Interviewer: The target is a nucleotidyltransferase family protein from Thiocystis violascens, possibly a single domain of it: MIPNHSHDGVLPPFLPGGSPAEKGAMAPYRAELFEVIQRFGNTKERREILEGLVNYRNALRAAGIHSGFQWLDGSFVEDCEKIRGRPPKDIDIITFSVRPDAVSESASWREFVLSRPDLFDPETTKLHFRCDAYFVDLSVNPVHLVAHTRYWFGLFSHQRDTFLWKGMIEVPFGRNDSDVELLLSSEIQNAS

The starting design is a 63-residue minibinder: DDDDFFDVYLLYMLLRAEKYAEKMGDDELLRELEDIKKIVNDDDDGFEDAISFLENFFDSRKR

The predicted pose of the binder on its target:
């Protein structure tokens, strides 16, 4: 499901030896959040970031945002302990979702976005949730949605500073994470 | 027509810059921001140019 890291410590942008036309042969690699926790939750620092991610997802749900998917990226999806000699400090994410029904009209959506830096300002989401978080609104005109998706895919497909082409992970985003929360709490307790 | 072409990060930055410009009474900045909205709506390349402009704007104001 999630491929092994390359010798550069990144997820490969596409599966080695595979055809780009094959399903699942290219990033983003689809996985359940459960799989991400099992693969990447192997240190205390990483589990704290994953707890932040679950908290951010819950904050989105509390605001009426509870469908779609997320791209997971940044040094968190890399083998950064080995390659950089330090743990990741946060996780880069893009949430692809629809506006809450209560603020679906353009003026109310704009007011809501401005009023919620805790959800939509990456500097604030990084401080509060350990998530460098961006949001792609699935309710926009499809032509613009394509442009937005192309921009974020291009940006997330390259390692910062080196511009090394890299893969990322896609996870579903839905109404709750109750089973994942139990797993994450168990992993934190057992890893002490 | 004013709601369905903004990426949310771009929208957040734009709304912050407008609020700043209104607070400071900076009518020239308000006009520049309206020009950016037109470019984003009318030109596929405008989205990336708008993000770059707004990021540079906020970086210059971090102090």

Where do they meet?

Designer: The binder's first helix lies against the target's Trp109, Arg110, Val113, Leu114 and Phe120. Its acidic opening loop reaches the target's Arg99, Ser106 and Asn141, and its third helix rests on the target's His148 and Tyr151. Every structure and binding effect here is a model's prediction, plausible but unmeasured.

Interviewer: What does Phe5→Gln + Tyr12→Val do to the binder?

Designer: Predicted affinity is much higher, and this candidate becomes the incumbent. In the loop, Gln5 keeps phenylalanine's packing on the target's His144, adds Val140 and hydrogen-bonds to Asn141, though a backbone bond to His148 goes. In the first helix, Tyr12 spreads over the target's Val113, Leu114, Pro117 and Asp121, whereas the compact valine meets Phe120 and Asp121. Either the polar anchoring or a closer fit could be responsible.

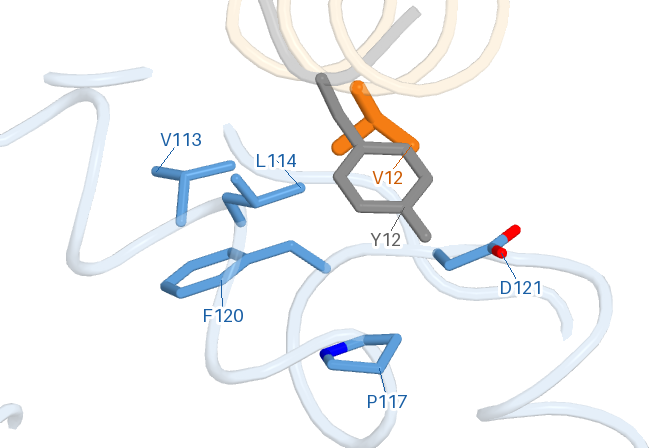
Tyr12→Val near the target's Val113, Leu114, Phe120 and Asp121, with the old side chain gray, the new orange and target residues blue. Only one of the repeated predictions is pictured each time, with dashes for its possible hydrogen bonds; the text goes by what most predictions agree on, which may be fewer bonds.

Interviewer: And Asp7→Asn + Leu15→Met?

Designer: Predicted affinity is lower. Asp7, in the loop, packs on the target's His148 and Trp152 and hydrogen-bonds to the latter; asparagine keeps only His148. A carboxylate may be the better partner for the indole NH. Met15 also loses leucine's contact with the target's Arg110, so the cause is uncertain.

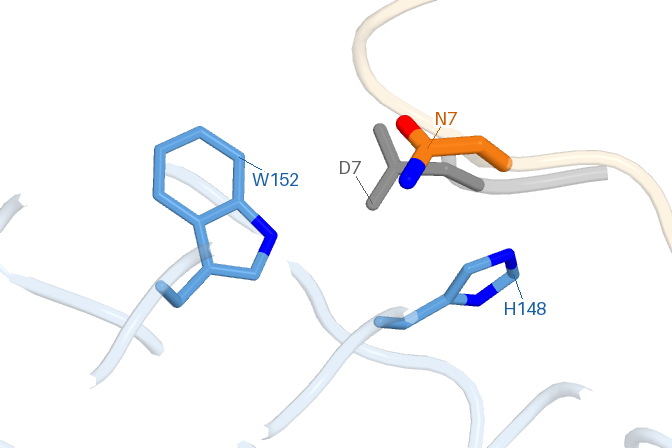
Asp7→Asn beside the target's His148 and Trp152.

Interviewer: How about Tyr9→Phe + Val12→Ile + Glu48→His?

Designer: This candidate has lower predicted affinity. Phe9 preserves tyrosine's packing on the target's Pro122, Tyr134 and Trp152. The bulkier Ile12 trades the target's Phe120 for Val113, and His48, in the third helix, gives up a salt bridge to the target's Arg150. Any of them could contribute.

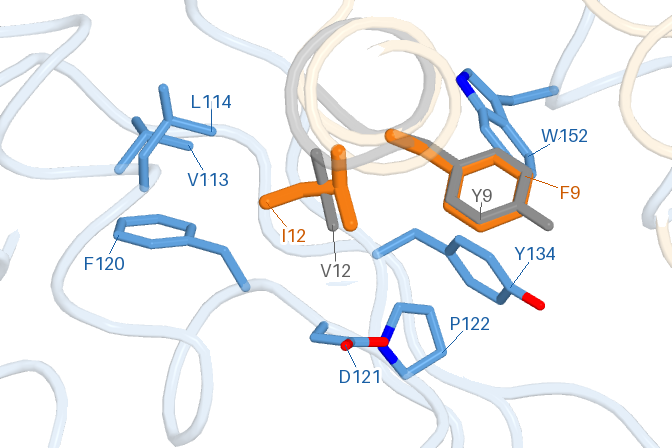
Tyr9→Phe and Val12→Ile with the target's Val113, Phe120, Pro122, Tyr134 and Trp152.

Interviewer: What comes of Glu18→Gln + Ile51→Val?

Designer: Lower predicted affinity. Neither residue at position 18 makes steady contact with the target. Ile51, in the third helix, rests on the target's Tyr151, which the shorter valine only grazes. Thinner cover over that ring is a plausible explanation.

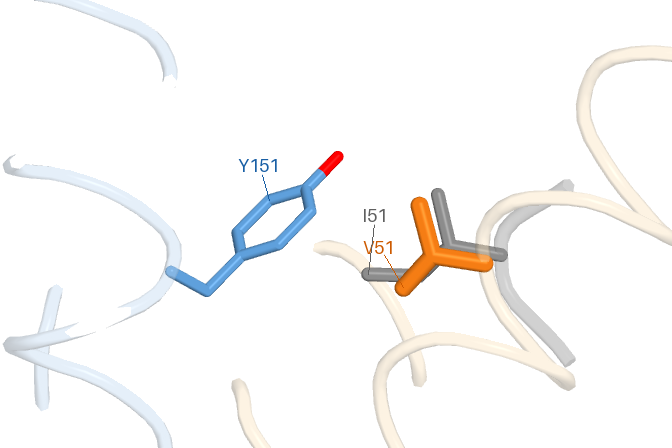
Ile51→Val beside the target's Tyr151.

Interviewer: Take Leu11→Gly + Leu15→Ile + Arg16→Lys, all in the first helix.

Designer: Predicted affinity comes out lower, and the binder shifts position. Glycine removes Leu11's packing on the target's Arg110 and Val113, and tends to destabilize helices. Ile15 retains only the target's Leu114. Lys16 keeps arginine's salt bridge to the target's Asp121 and adds Glu123, but the binder's Asp7 lets go of Trp152.

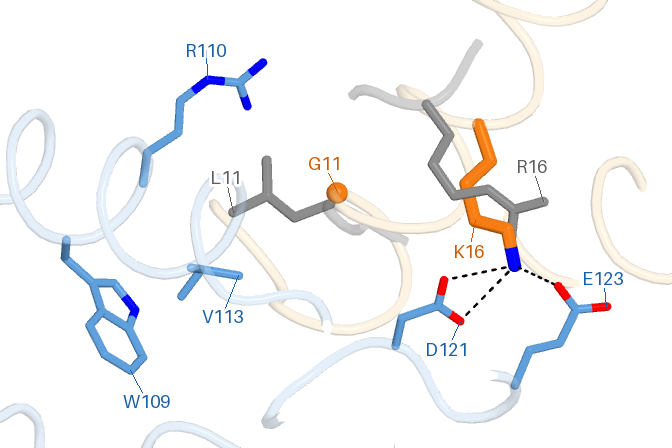
Arg16→Lys and Leu11→Gly with the target's Arg110, Val113, Asp121 and Glu123.

Interviewer: Where does Asp4→Glu + Val8→Pro + Lys37→Ala land?

Designer: Far lower in predicted affinity. Glu4 loses the loop's salt bridge and backbone bond to the target's Arg99. Val8, at the start of the first helix, nestles among the target's Trp109, Phe120 and Phe135; proline swaps Trp109 for Val113 and constrains the backbone. Ala37, in the second helix, removes a positive charge near the target's Arg110, but any relief appears outweighed.

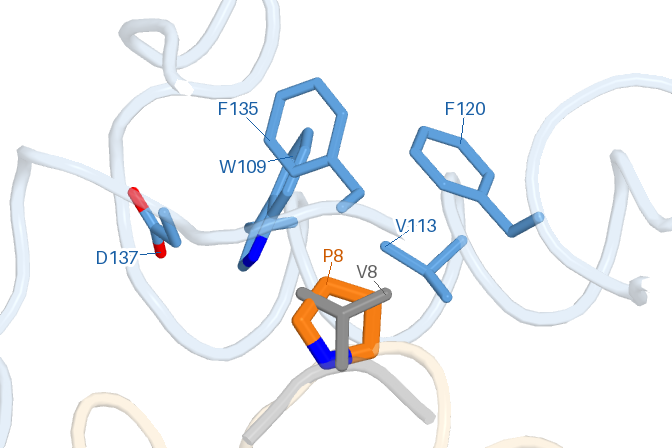
Val8→Pro among the target's Trp109, Val113, Phe120 and Phe135.

Interviewer: What about Phe6→Ile + Val8→Pro + Leu15→Glu?

Designer: Predicted affinity is lower here too. Pro8 leaves the target's Trp109 and Phe120 for Val113 and Asp137, and the neighboring binder Asp7 stops packing on His148 and Trp152, suggesting a disturbed junction between loop and helix. Ile6 loses phenylalanine's faint touch on the target's His148, while Glu15 packs only on Leu114.

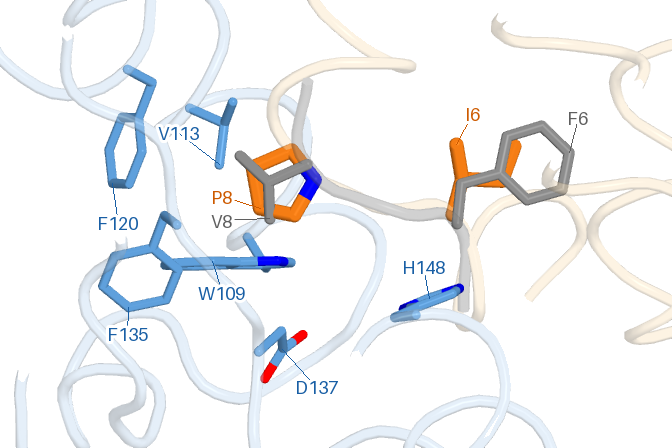
Val8→Pro and Phe6→Ile with the target's Trp109, Phe120, Phe135 and His148.

Interviewer: And Asp7→Asn + Tyr9→Met?

Designer: Predicted affinity is much lower, and the model cannot place the binder reliably. Both original residues touch the target's Trp152, and Tyr9 also covers Pro122 and Tyr134. Since Asn7 earlier allowed a defined complex, replacing the flat ring with a flexible chain may add to the damage, but there are no dependable new contacts to check.

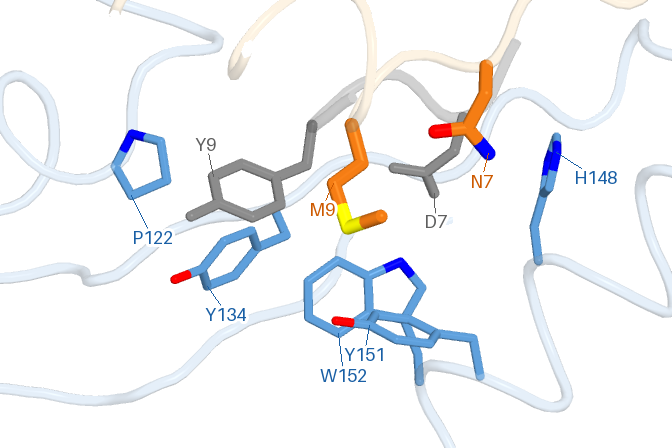
Tyr9→Met and Asp7→Asn with the target's Pro122, Tyr134, His148 and Trp152.

Interviewer: How does Gln5→His + Tyr9→Phe + Glu18→Asn fare?

Designer: Its predicted affinity is far lower. His5 contacts the target's His144 and His148 much as the original phenylalanine does, abandoning Val140 and the bonds to Asn141. That hints that an amide suits this spot better than a ring. Asn18 stays clear of the target and Phe9 keeps its partners, though its missing hydroxyl could still matter.

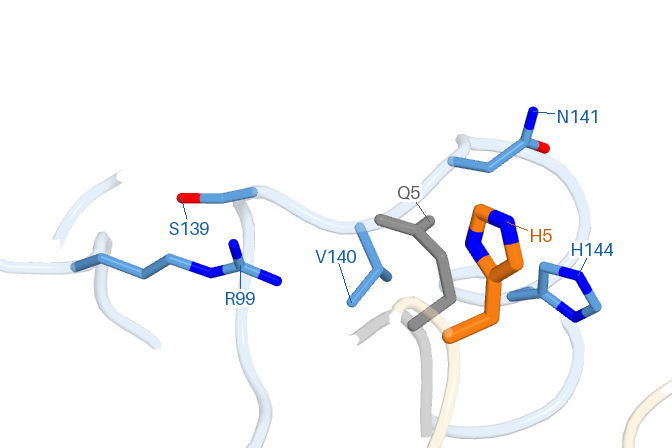
Gln5→His near the target's Val140, Asn141 and His144.

Interviewer: What happens with Asp4→Glu + Leu15→Asp + Arg16→Lys?

Designer: Predicted affinity is higher, making this the incumbent. Lys16 pairs with both the target's Asp121 and Glu123, where arginine reaches only Asp121. Glu4 keeps the backbone bond to the target's Arg99 without the salt bridge, and Asp15 keeps Leu114 while leaving Arg110. Lysine's fit to the acidic patch may help, but Lys16 and Glu4 each appeared in an unsuccessful candidate, so the credit stays with the combination.

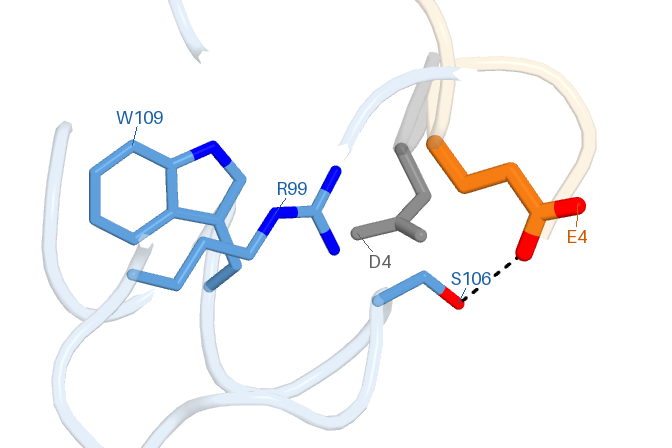
Asp4→Glu near the target's Arg99, Ser106 and Trp109.

Interviewer: And Gln5→Asn + Phe47→His + Glu48→Ala?

Designer: Predicted affinity is about level, so the incumbent stays. Asn5, another amide, retains the target's Val140, His144 and the bond to Asn141's backbone. His47, in the third helix, preserves phenylalanine's packing on the target's Ala147, His148 and Tyr151, adding a hydrogen bond to Ala147's backbone. Ala48 still touches Tyr151, and the binder's Asp45 picks up a salt bridge to Arg150.

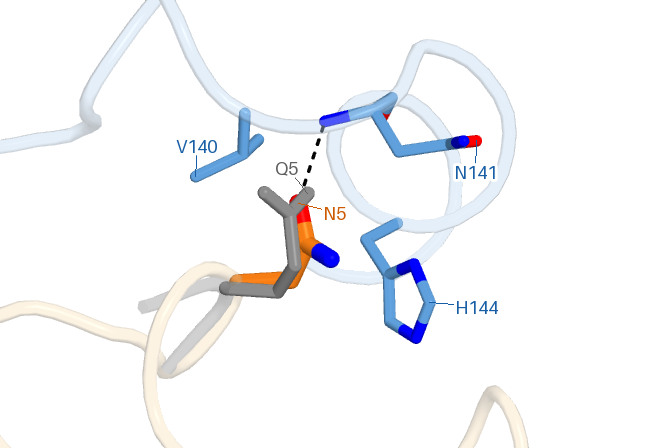
Gln5→Asn beside the target's Val140, Asn141 and His144.

Interviewer: What does Phe47→Tyr do alone?

Designer: It makes predicted affinity much lower. Tyrosine keeps the same packing partners and even hydrogen-bonds to the backbone of the target's Ala147 and His148. Elsewhere, though, the binder's Asp3 stops packing on Arg110 and its Val8 leaves Val113. Perhaps the longer side chain fits only by nudging the rest of the binder, which the smaller histidine would not require.

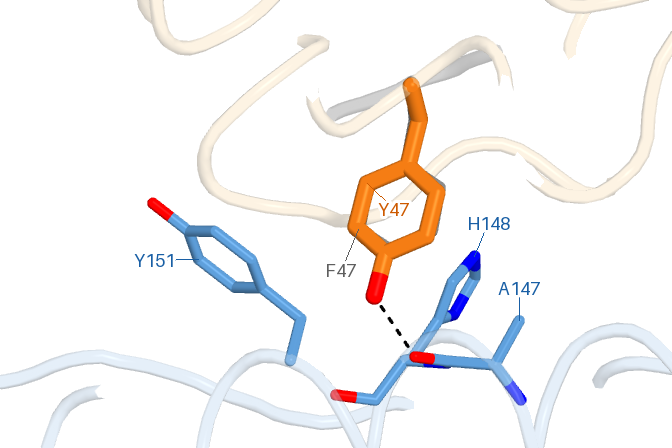
Phe47→Tyr against the target's Ala147, His148 and Tyr151.

Interviewer: And Phe6→Thr?

Designer: Predicted affinity ends up lower. Both side chains merely brush the target's His148, so direct contacts explain little. The loop rearranges, gaining bonds to the target's Ser106 while the binder's Asp3 loses its packing and salt bridge with Arg110. Phenylalanine may help shape the loop.

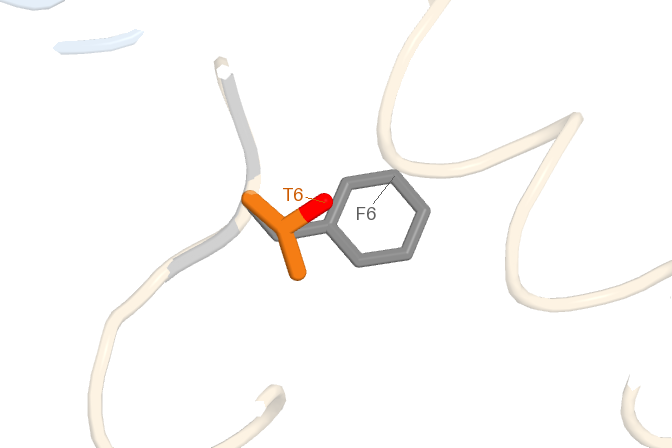
Phe6→Thr, with no target residue close enough to be drawn.

Interviewer: How about Leu11→Ile + Phe47→Tyr?

Designer: Much lower predicted affinity. Ile11 moves from the target's Arg110 to Val113 and Leu114. Tyr47 now hydrogen-bonds to the target's Trp152 and leaves Ala147, while the binder's loop loses links to Arg99, Arg110 and Val140. Tyrosine alone already costs heavily, so isoleucine's share is unclear.

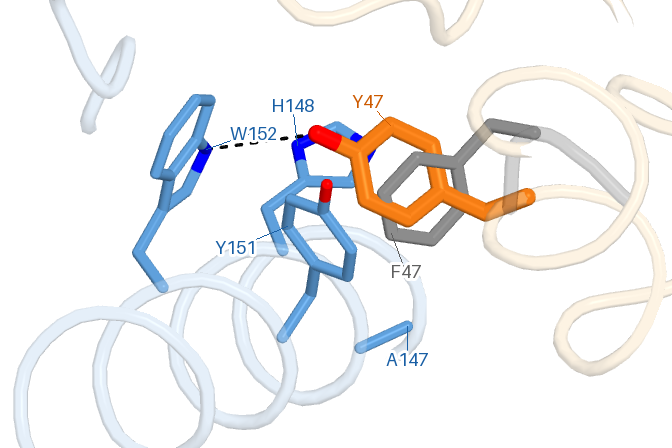
Phe47→Tyr with the target's Ala147, His148, Tyr151 and Trp152.

Interviewer: What follows from Asp3→Tyr?

Designer: Predicted affinity is higher, and the change joins the incumbent. Aspartate packs on the target's Arg110 and forms a salt bridge; tyrosine keeps just the packing, and an aromatic ring can lie favorably against arginine. The binder's Asp1 and Glu4 also gain bonds to Ser106, and its Gln5 trades one bond to Asn141 for a backbone bond to His148. The benefit may come from the ring, the resettled loop or both.

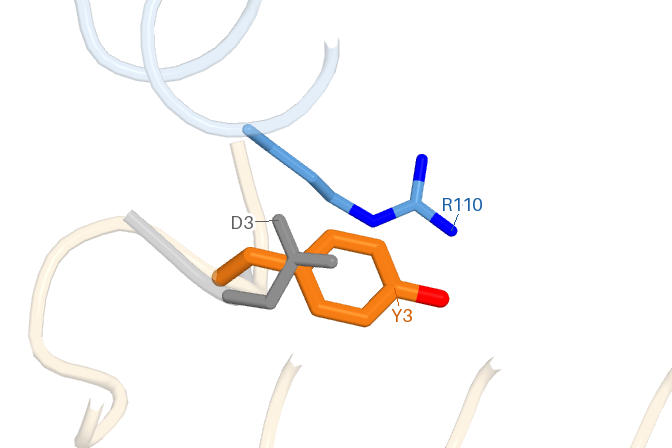
Asp3→Tyr beside the target's Arg110.

Interviewer: And Val8→Pro + Lys16→Arg + Lys62→Asn?

Designer: This one is far lower in predicted affinity. Pro8 keeps valine's hydrophobic partners, although the binder's loop loses contacts with Arg99 and Val140. Arg16 retains only the target's Asp121, and Asn62, at the end of the third helix, loses its salt bridge to Glu123. That target glutamate is left without either lysine, which probably adds to any strain from proline.

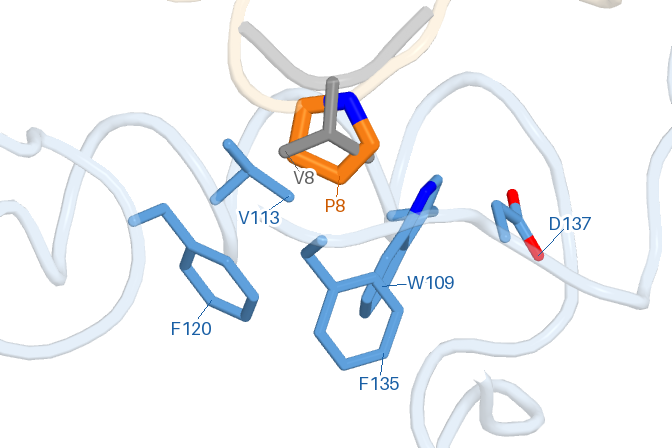
Val8→Pro with the target's Trp109, Val113, Phe120 and Phe135.

Interviewer: What of Glu4→Phe?

Designer: Predicted affinity is lower. The backbone bonds to the target's Arg99 and Ser106 survive, and the ring adds packing on Arg99, so the contacts don't explain it. An acidic side chain may simply suit the surroundings of that arginine better.

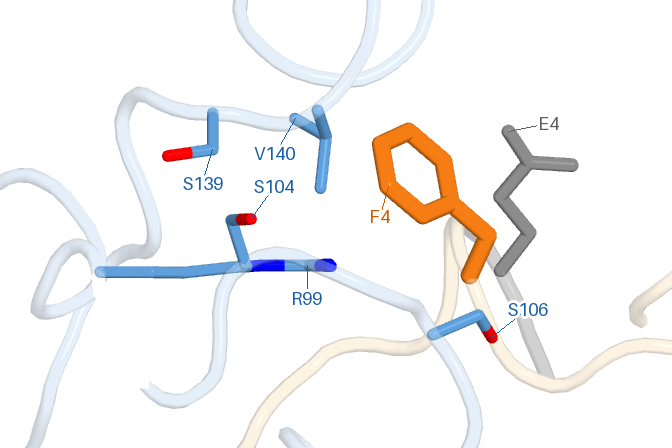
Glu4→Phe near the target's Arg99, Ser106 and Val140.

Interviewer: And Asp43→Glu + Asp44→Ala + Phe47→His?

Designer: Predicted affinity is essentially unchanged, and the incumbent stands. In the loop before the third helix, Glu43 skims the target's His144, where aspartate makes no steady contact. Ala44 keeps His144 but loses Val143 and Ala147. His47 again preserves the ring's packing and bonds to Ala147's backbone. The changes may be individually neutral or may offset one another.

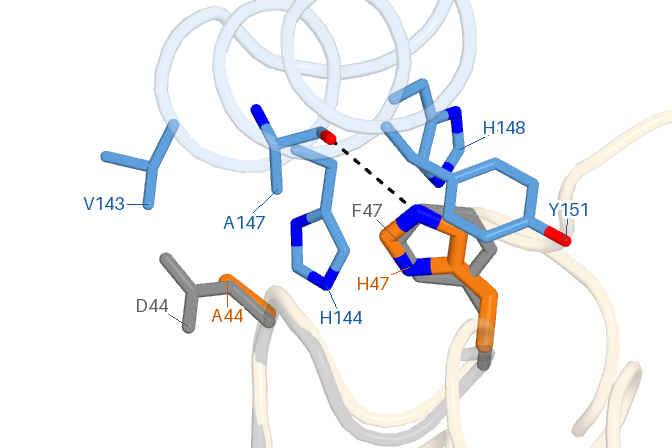
Phe47→His and Asp44→Ala with the target's Val143, His144, Ala147, His148 and Tyr151.

Interviewer: Which design is best overall?

Designer: The one carrying Asp3→Tyr + Asp4→Glu + Phe5→Gln + Tyr12→Val + Leu15→Asp + Arg16→Lys. Its predicted affinity is much higher than the starting design's, and its interface is modelled confidently.

Its sequence is: DDYEQFDVYLLVMLDKAEKYAEKMGDDELLRELEDIKKIVNDDDDGFEDAISFLENFFDSRKR

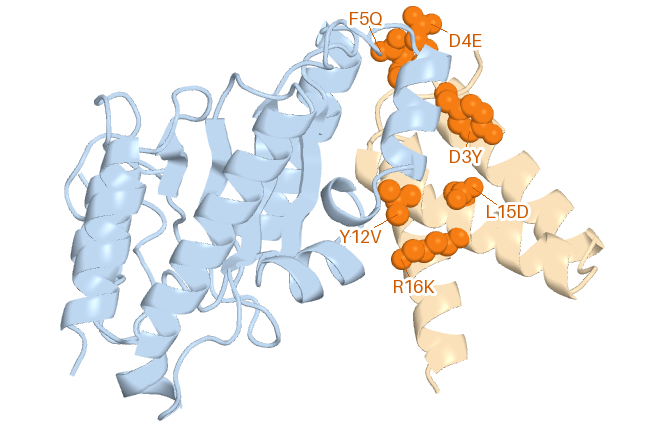
The whole final complex, with the target pale blue, the binder pale orange and side chains that differ from the start as orange spheres.

Interviewer: So what does this target want from a binder?

Designer: The predictions favor a hydrophobic center with polar anchors around it. In the first helix, that means Val8 among the target's Trp109, Val113, Phe120 and Phe135, Tyr9 over Pro122, Tyr134 and Trp152, Leu11 against Arg110, and a compact Val12 at Phe120. In the opening loop, they favor tyrosine at 3 against the target's Arg110, an acid at 4 near Arg99, an amide at 5 for Asn141, phenylalanine at 6, and aspartate at 7 for Trp152.

Lysines at binder positions 16 and 62 suit the target's acidic Asp121 and Glu123 patch. The target's Tyr151 appears best covered by Ile51 and a modest ring at 47, phenylalanine or histidine.

The clearest things to avoid are tyrosine at 47, threonine at 6 and phenylalanine at 4, each of which lowers predicted affinity alone. Proline at 8, asparagine at 7, glycine at 11 and replacements for Tyr9 also look unfavorable, though they appear only in combinations. Added contacts are no guarantee: the predictions favor side chains that fit while leaving the rest of the interface well seated.